Q: The target is the catalytic subunit of bacterial molybdopterin synthase: MVGITSEPIEPRAIEAKVESPEHGAILTFSGVARNHHQGKSVDHLYYEAYEPMALAEMGKIEAEILERWPAARVAMVHRTGTVAIGEPSVVICVGAAHRVEAYEASRYAIEELKARVPVWKRETYADGTAWIANRS

The starting design is a 74-residue minibinder: QSKEYPYELLVGAKLKSGKVDIYALEFKTEEDQLAKAEKVAEKYRNDELIVVLAFDGETVAIYVLKNGKLVRHN

In silico complex, binder last:
């Protein structure tokens, strides 16, 4: 399952998408907004995405994971719009038979998402804003 | 961001190699923003390209490359 949403992400709802009686591991990655970046205090973040390409690339990443780990399940959701400090901007859940596969697939998912998915974040500071590619 | 450079260009391109270029630029003037958008369209003329024009942090327009031309998506 892959998704783009302007609503707050509920990590437990995403975990439910990867549950199976055959799985002994569920691993959740939450990318959360931090209160500073490169020495500046960050008030909040805003995420912009090009949804058609973002969904297409996320879908390809999901397919690549299922090809390498056929018994795994993966769910990836990225948020758009305003994200408050401490709230997740991205949640990636992996369900797998054992923890090694869960770690490997989760690492692949986040690294490929950061590299391939067209998302930009705008950081708001006390004295201005800056747009940054999602890779930072 | 600085109010001195309020015009922003967000670029996403998928190359034929499978590599994806994702970056952001800022400019003092709309003229420079639009000129760069045209250069980006030429650079990625054979690739899948998305260009987002923003002003003072607000998205103004999203363009995609179709048949060698930037076409408004929204």

How does it sit on the target?

A: Its strands lie against target Tyr50, Pro118, Trp120 and Trp131. Binder Leu10, Ile22 and Ile50 supply nonpolar contacts, Tyr23 makes a backbone hydrogen bond to target Trp120, and binder Lys14 and Glu58 form salt bridges with target Glu57 and Arg122. All structures and outcomes here are computed predictions, not laboratory measurements.

Q: With that as the template, what do L10I, A24M, E48Y and G57W do together?

A: This mutant underperforms badly in silico, with no reliable placement on the target. Binder Leu10 and Ala24 normally touch target Trp131, and binder Gly57 hydrogen-bonds to target Arg122. Tryptophan may strain that glycine's loop, but no substitution can be singled out.

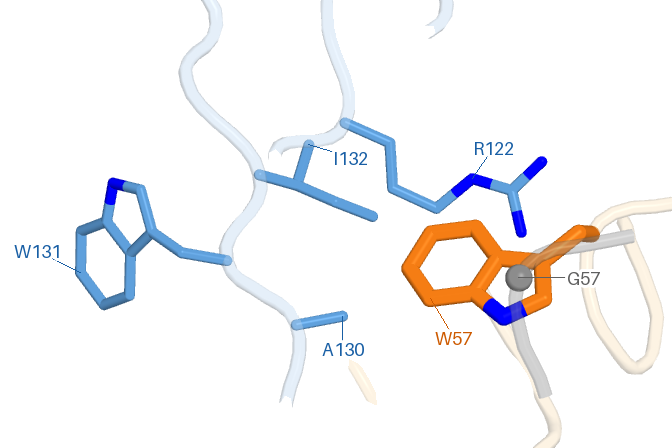
G57W near target Arg122 and Trp131, with the old side chain gray, the new one orange and target residues blue. In every panel, a dashed line is a polar contact in that particular model; the text goes by what most predictions agree on, which may be fewer bonds.

Q: What about I50V?

A: It is expected to help greatly, and the mutant becomes the template. Both side chains rest against target Tyr50 from the binder's third strand, so the contacts alone don't explain the gain. Valine, one carbon smaller, may fit a tight space better.

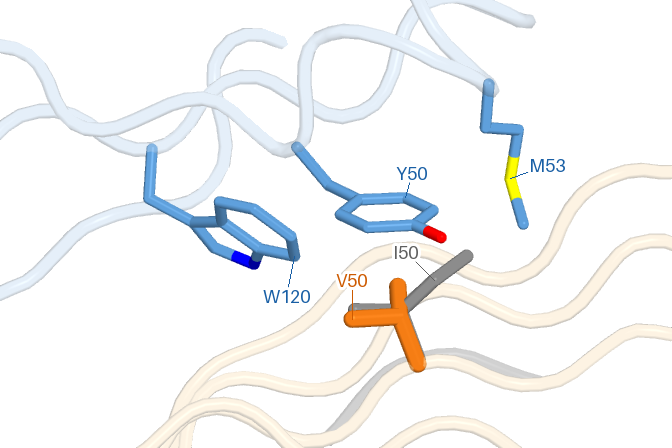
I50V beside target Tyr50, Met53 and Trp120.

Q: And V50M at the same position?

A: Methionine is expected to hurt severely. Valine's contact with target Tyr50 gives way to an uncertain complex, which suggests little room for a longer side chain.

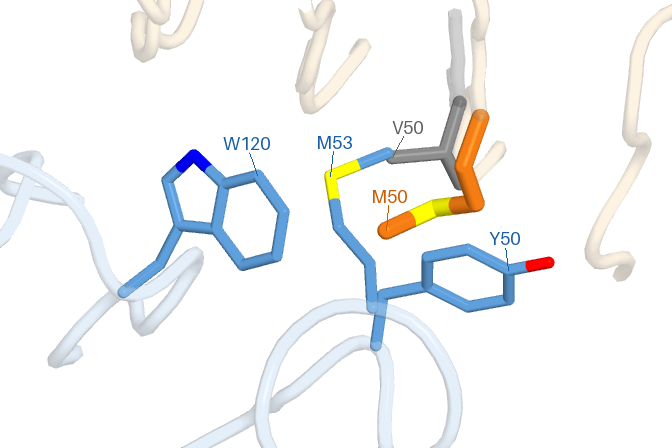
V50M beside target Tyr50, Met53 and Trp120.

Q: How does V20E fare?

A: It underperforms the template by a wide margin in silico. This second-strand position keeps its contact with target Arg116 and its backbone hydrogen bond to Arg135, but now puts a negative charge near target Glu57. Repulsion is the likely cost.

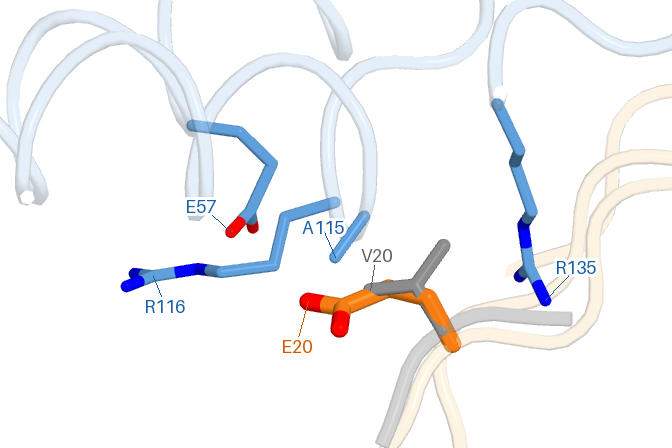
V20E with target Glu57, Arg116 and Arg135.

Q: Suppose E8Y, I22E, Y23G and V50L come together?

A: They are expected to hurt greatly, and no dependable arrangement emerges. Binder Ile22 normally covers target Val117, Pro118 and Trp120, a poor setting for a charge, while glycine could loosen the strand where binder Tyr23 bonds to target Trp120. Any of the four may contribute.

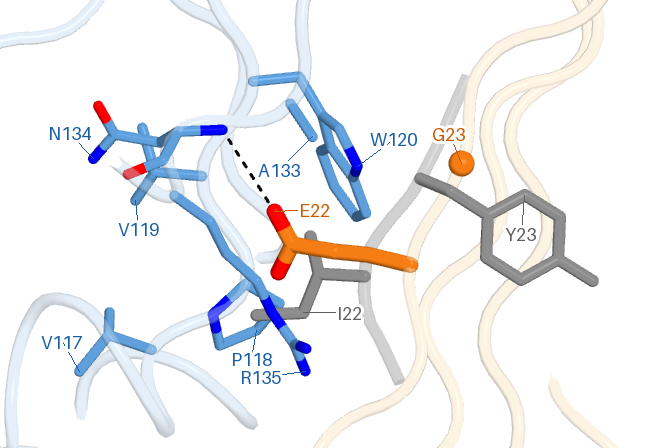
I22E and Y23G near target Val117, Pro118 and Trp120.

Q: What follows from E26L with E48L?

A: The pair underperforms heavily in silico, leaving the binder's position unresolved. In the template, binder Glu48 touches target Met53 and binder Glu26 has no consistent partner, which hardly explains so large a loss.

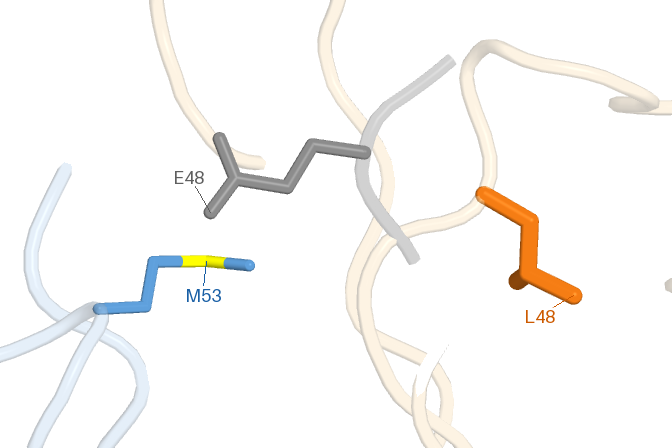
E48L near target Met53, with the mutant overlaid on the earlier design's pose.

Q: And E48D with T59I?

A: This mutant strongly outperforms the template in silico and replaces it. Binder Asp48 still touches target Met53. On the fourth strand, Ile59 trades threonine's hydrogen bond to target Glu48 for packing against that residue and Trp131. Binder Glu8 and Gly57 gain hydrogen bonds to target Trp131, though binder Ala24 and Val52 lose contacts. Better coverage of the tryptophan is a plausible reason, but neither substitution is tested alone.

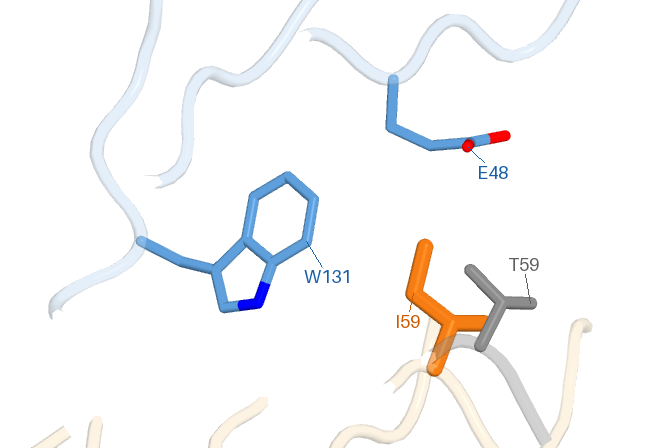
T59I beside target Glu48 and Trp131.

Q: What do S2D, L10N, V20L and E58Q do?

A: Together they are expected to hurt badly, and the binder cannot be placed with confidence. Polar asparagine replaces a leucine lying against target Trp120 and Trp131, and glutamine removes the charge that pairs with target Arg122. Either could matter, as could the other substitutions.

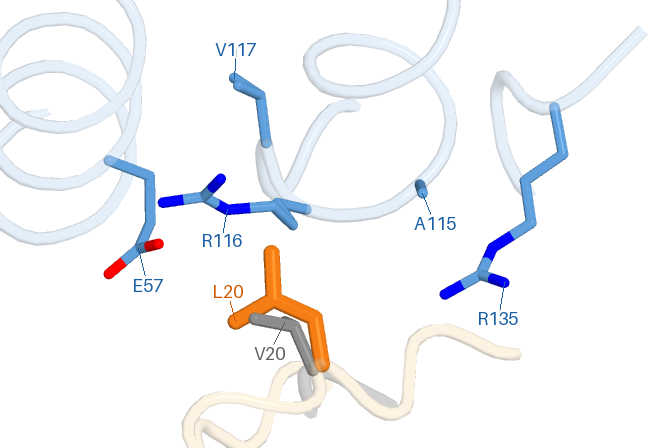
V20L near target Arg116 and Arg135, with the mutant overlaid on the earlier design's pose.

Q: How about L10Y and D21I?

A: In silico, this mutant underperforms sharply and has no trustworthy docking. Binder Asp21 only grazes target Arg135, whereas Leu10 meets target Trp120 and Trp131. Crowding by tyrosine is therefore a reasonable suspicion, though unproven.

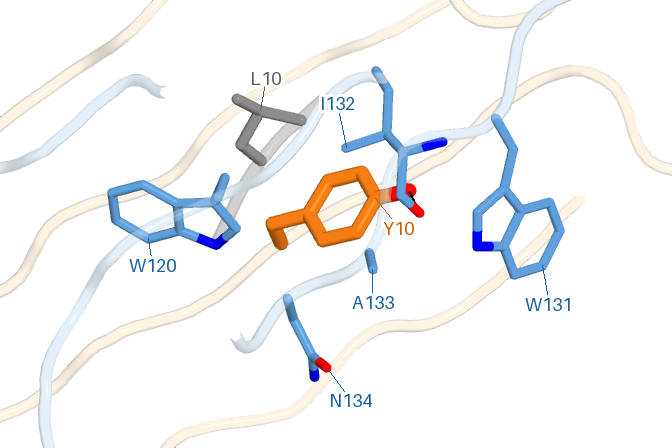
L10Y near target Trp120, Trp131 and Ile132.

Q: What does G12A do alone?

A: It performs about level with the template, which stays. Glycine on the first strand scarcely reaches target Met53 and Trp120. Alanine's methyl group does meet that tryptophan, without evident benefit.

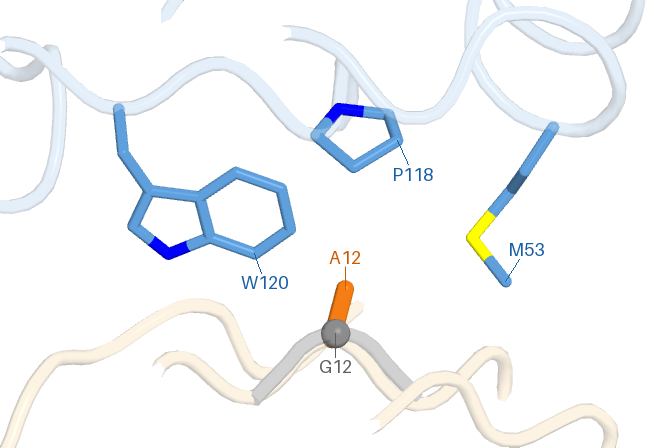
G12A with target Met53, Pro118 and Trp120.

Q: And K14E with I22V?

A: That combination is expected to hurt. Binder Glu14 gains a salt bridge to target Lys60, but faces a like charge in Glu57, the old lysine's partner. Binder Val22 keeps target Pro118 and Trp120 while losing Arg116 and Val117. Repulsion and thinner packing may both count.

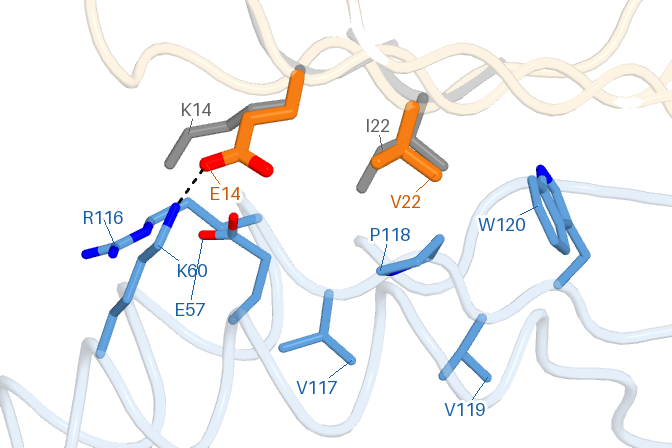
K14E and I22V near target Glu57, Lys60, Pro118 and Trp120.

Q: What if G12A accompanies I22W?

A: Little change is predicted, so neither is kept. Binder Trp22 extends isoleucine's contacts to target Ala115, Ala133 and Arg135, and hydrogen-bonds to the Val119 backbone. However, binder Lys14 and Val20 lose packing against target Glu57 and Arg116, perhaps offsetting the gains.

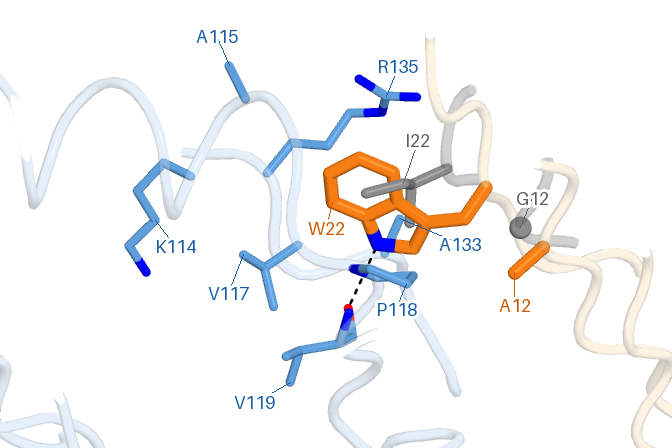
I22W and G12A near target Ala115, Pro118, Val119 and Arg135.

Q: How does H73E compare?

A: It roughly ties in silico and is not carried forward. Histidine in this loop leans on target Tyr50, while glutamate only brushes it. Binder Ile62 picks up contact with that ring, and binder Asp48 leaves target Met53.

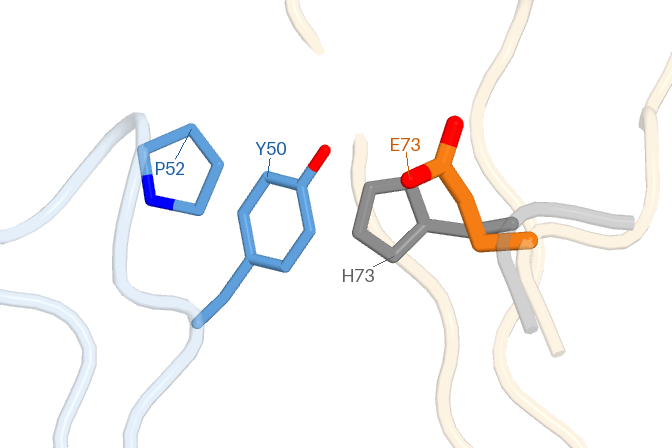
H73E beside target Tyr50 and Pro52.

Q: What about G12K?

A: Lysine is expected to hurt greatly, with no convincing complex. This position accepts glycine or alanine next to target Trp120, so a long, charged side chain probably lacks the room or the access to water it needs.

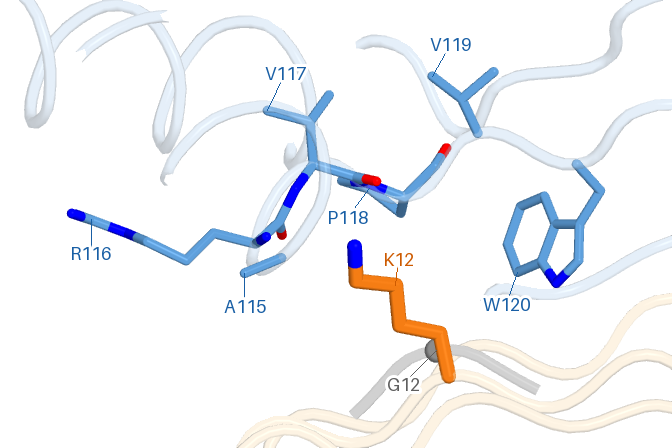
G12K near target Arg116, Pro118 and Trp120.

Q: And G12A, V52K, I62T and H73E combined?

A: The mutant outperforms the template in silico, and all four substitutions carry forward. Binder Val52 and Ile62 have no steady partners, but Lys52 lies along target Tyr50 and Trp120 and forms a salt bridge with target Glu48. Binder Thr62 and Glu73 touch target Tyr50, the glutamate adding a hydrogen bond, and binder Ala12 meets target Trp120. Lysine seems well suited, with a nonpolar stem for the rings and a charged tip for the acid. G12A and H73E are neutral separately, but the gain belongs to the combination.

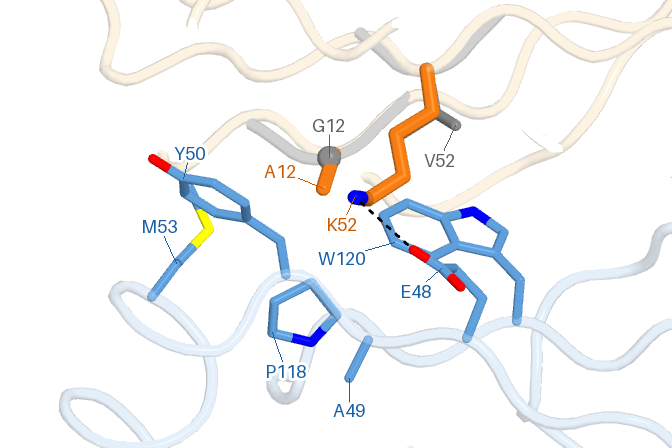
V52K and G12A with target Glu48, Tyr50 and Trp120.

Q: What does L10H do to this template?

A: It is expected to hurt. Histidine keeps target Trp120, reaches Ile132 and hydrogen-bonds to target Glu48, but loses leucine's contact with Trp131. Binder Glu8 and Ala24 also let go of that tryptophan, and the new polar contacts apparently fail to compensate.

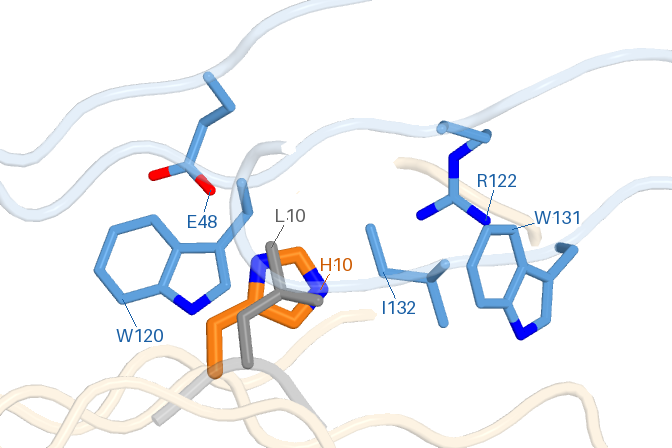
L10H among target Glu48, Trp120, Trp131 and Ile132.

Q: And I22W by itself?

A: The prediction is essentially unchanged, and isoleucine stays. Tryptophan adds contact with target Ala115 and hydrogen bonds to Val119 and Arg135, while binder Lys14 and Thr62 lose packing against target Glu57 and Tyr50. A bigger side chain seems to redistribute contacts without improving the fit.

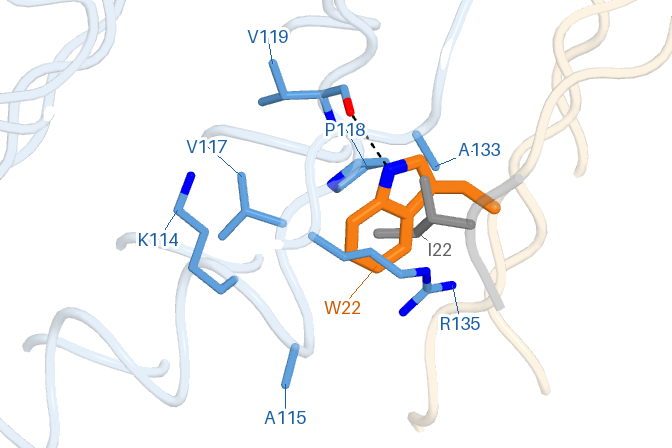
I22W near target Ala115, Val119 and Arg135.

Q: What happens with A54S?

A: It matches the template in silico and is not adopted. Alanine on the third strand just skims target Trp131, and serine hydrogen-bonds to it. That bond may merely replace one with water.

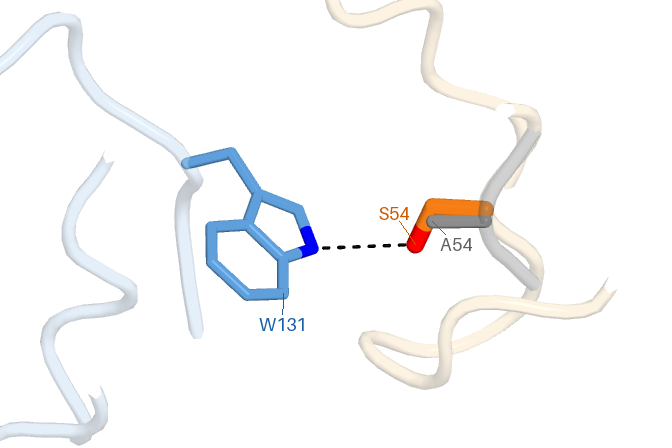
A54S beside target Trp131.

Q: Which design comes out best overall?

A: The one carrying G12A, E48D, I50V, V52K, T59I, I62T and H73E, which far outperforms the start in silico and has a confidently predicted interface: QSKEYPYELLVAAKLKSGKVDIYALEFKTEEDQLAKAEKVAEKYRNDDLVVKLAFDGEIVATYVLKNGKLVREN

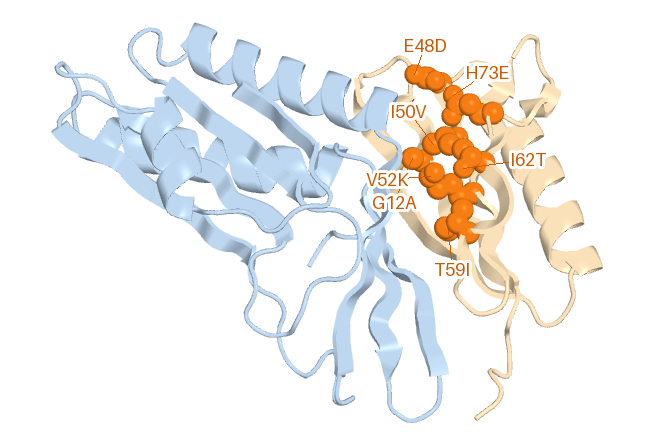
The final complex, with the target pale blue, the binder pale orange and side chains that differ from the start as orange spheres.

Q: What does this target want from a binder?

A: The predictions favor closely fitted nonpolar cover over target Pro118, Trp120 and Trp131. On the binder, that means leucine at 10, glycine or alanine at 12, and isoleucine or tryptophan at 22, with Ile59 supported as part of a pair. Against target Tyr50, they favor compact valine at binder position 50.

Around that core, the favored design keeps backbone hydrogen bonds through Val20, Tyr23 and Gly57. It also matches charges, pairing binder Lys14, Lys52 and Glu58 with target Glu57, Glu48 and Arg122, respectively, although none of those pairs is tested alone.

The predictions argue against isoleucine or methionine at binder position 50, lysine at 12, histidine at 10, and an acidic side chain near target Glu57. They also give no reason to add a hydrogen bond or extra bulk for its own sake.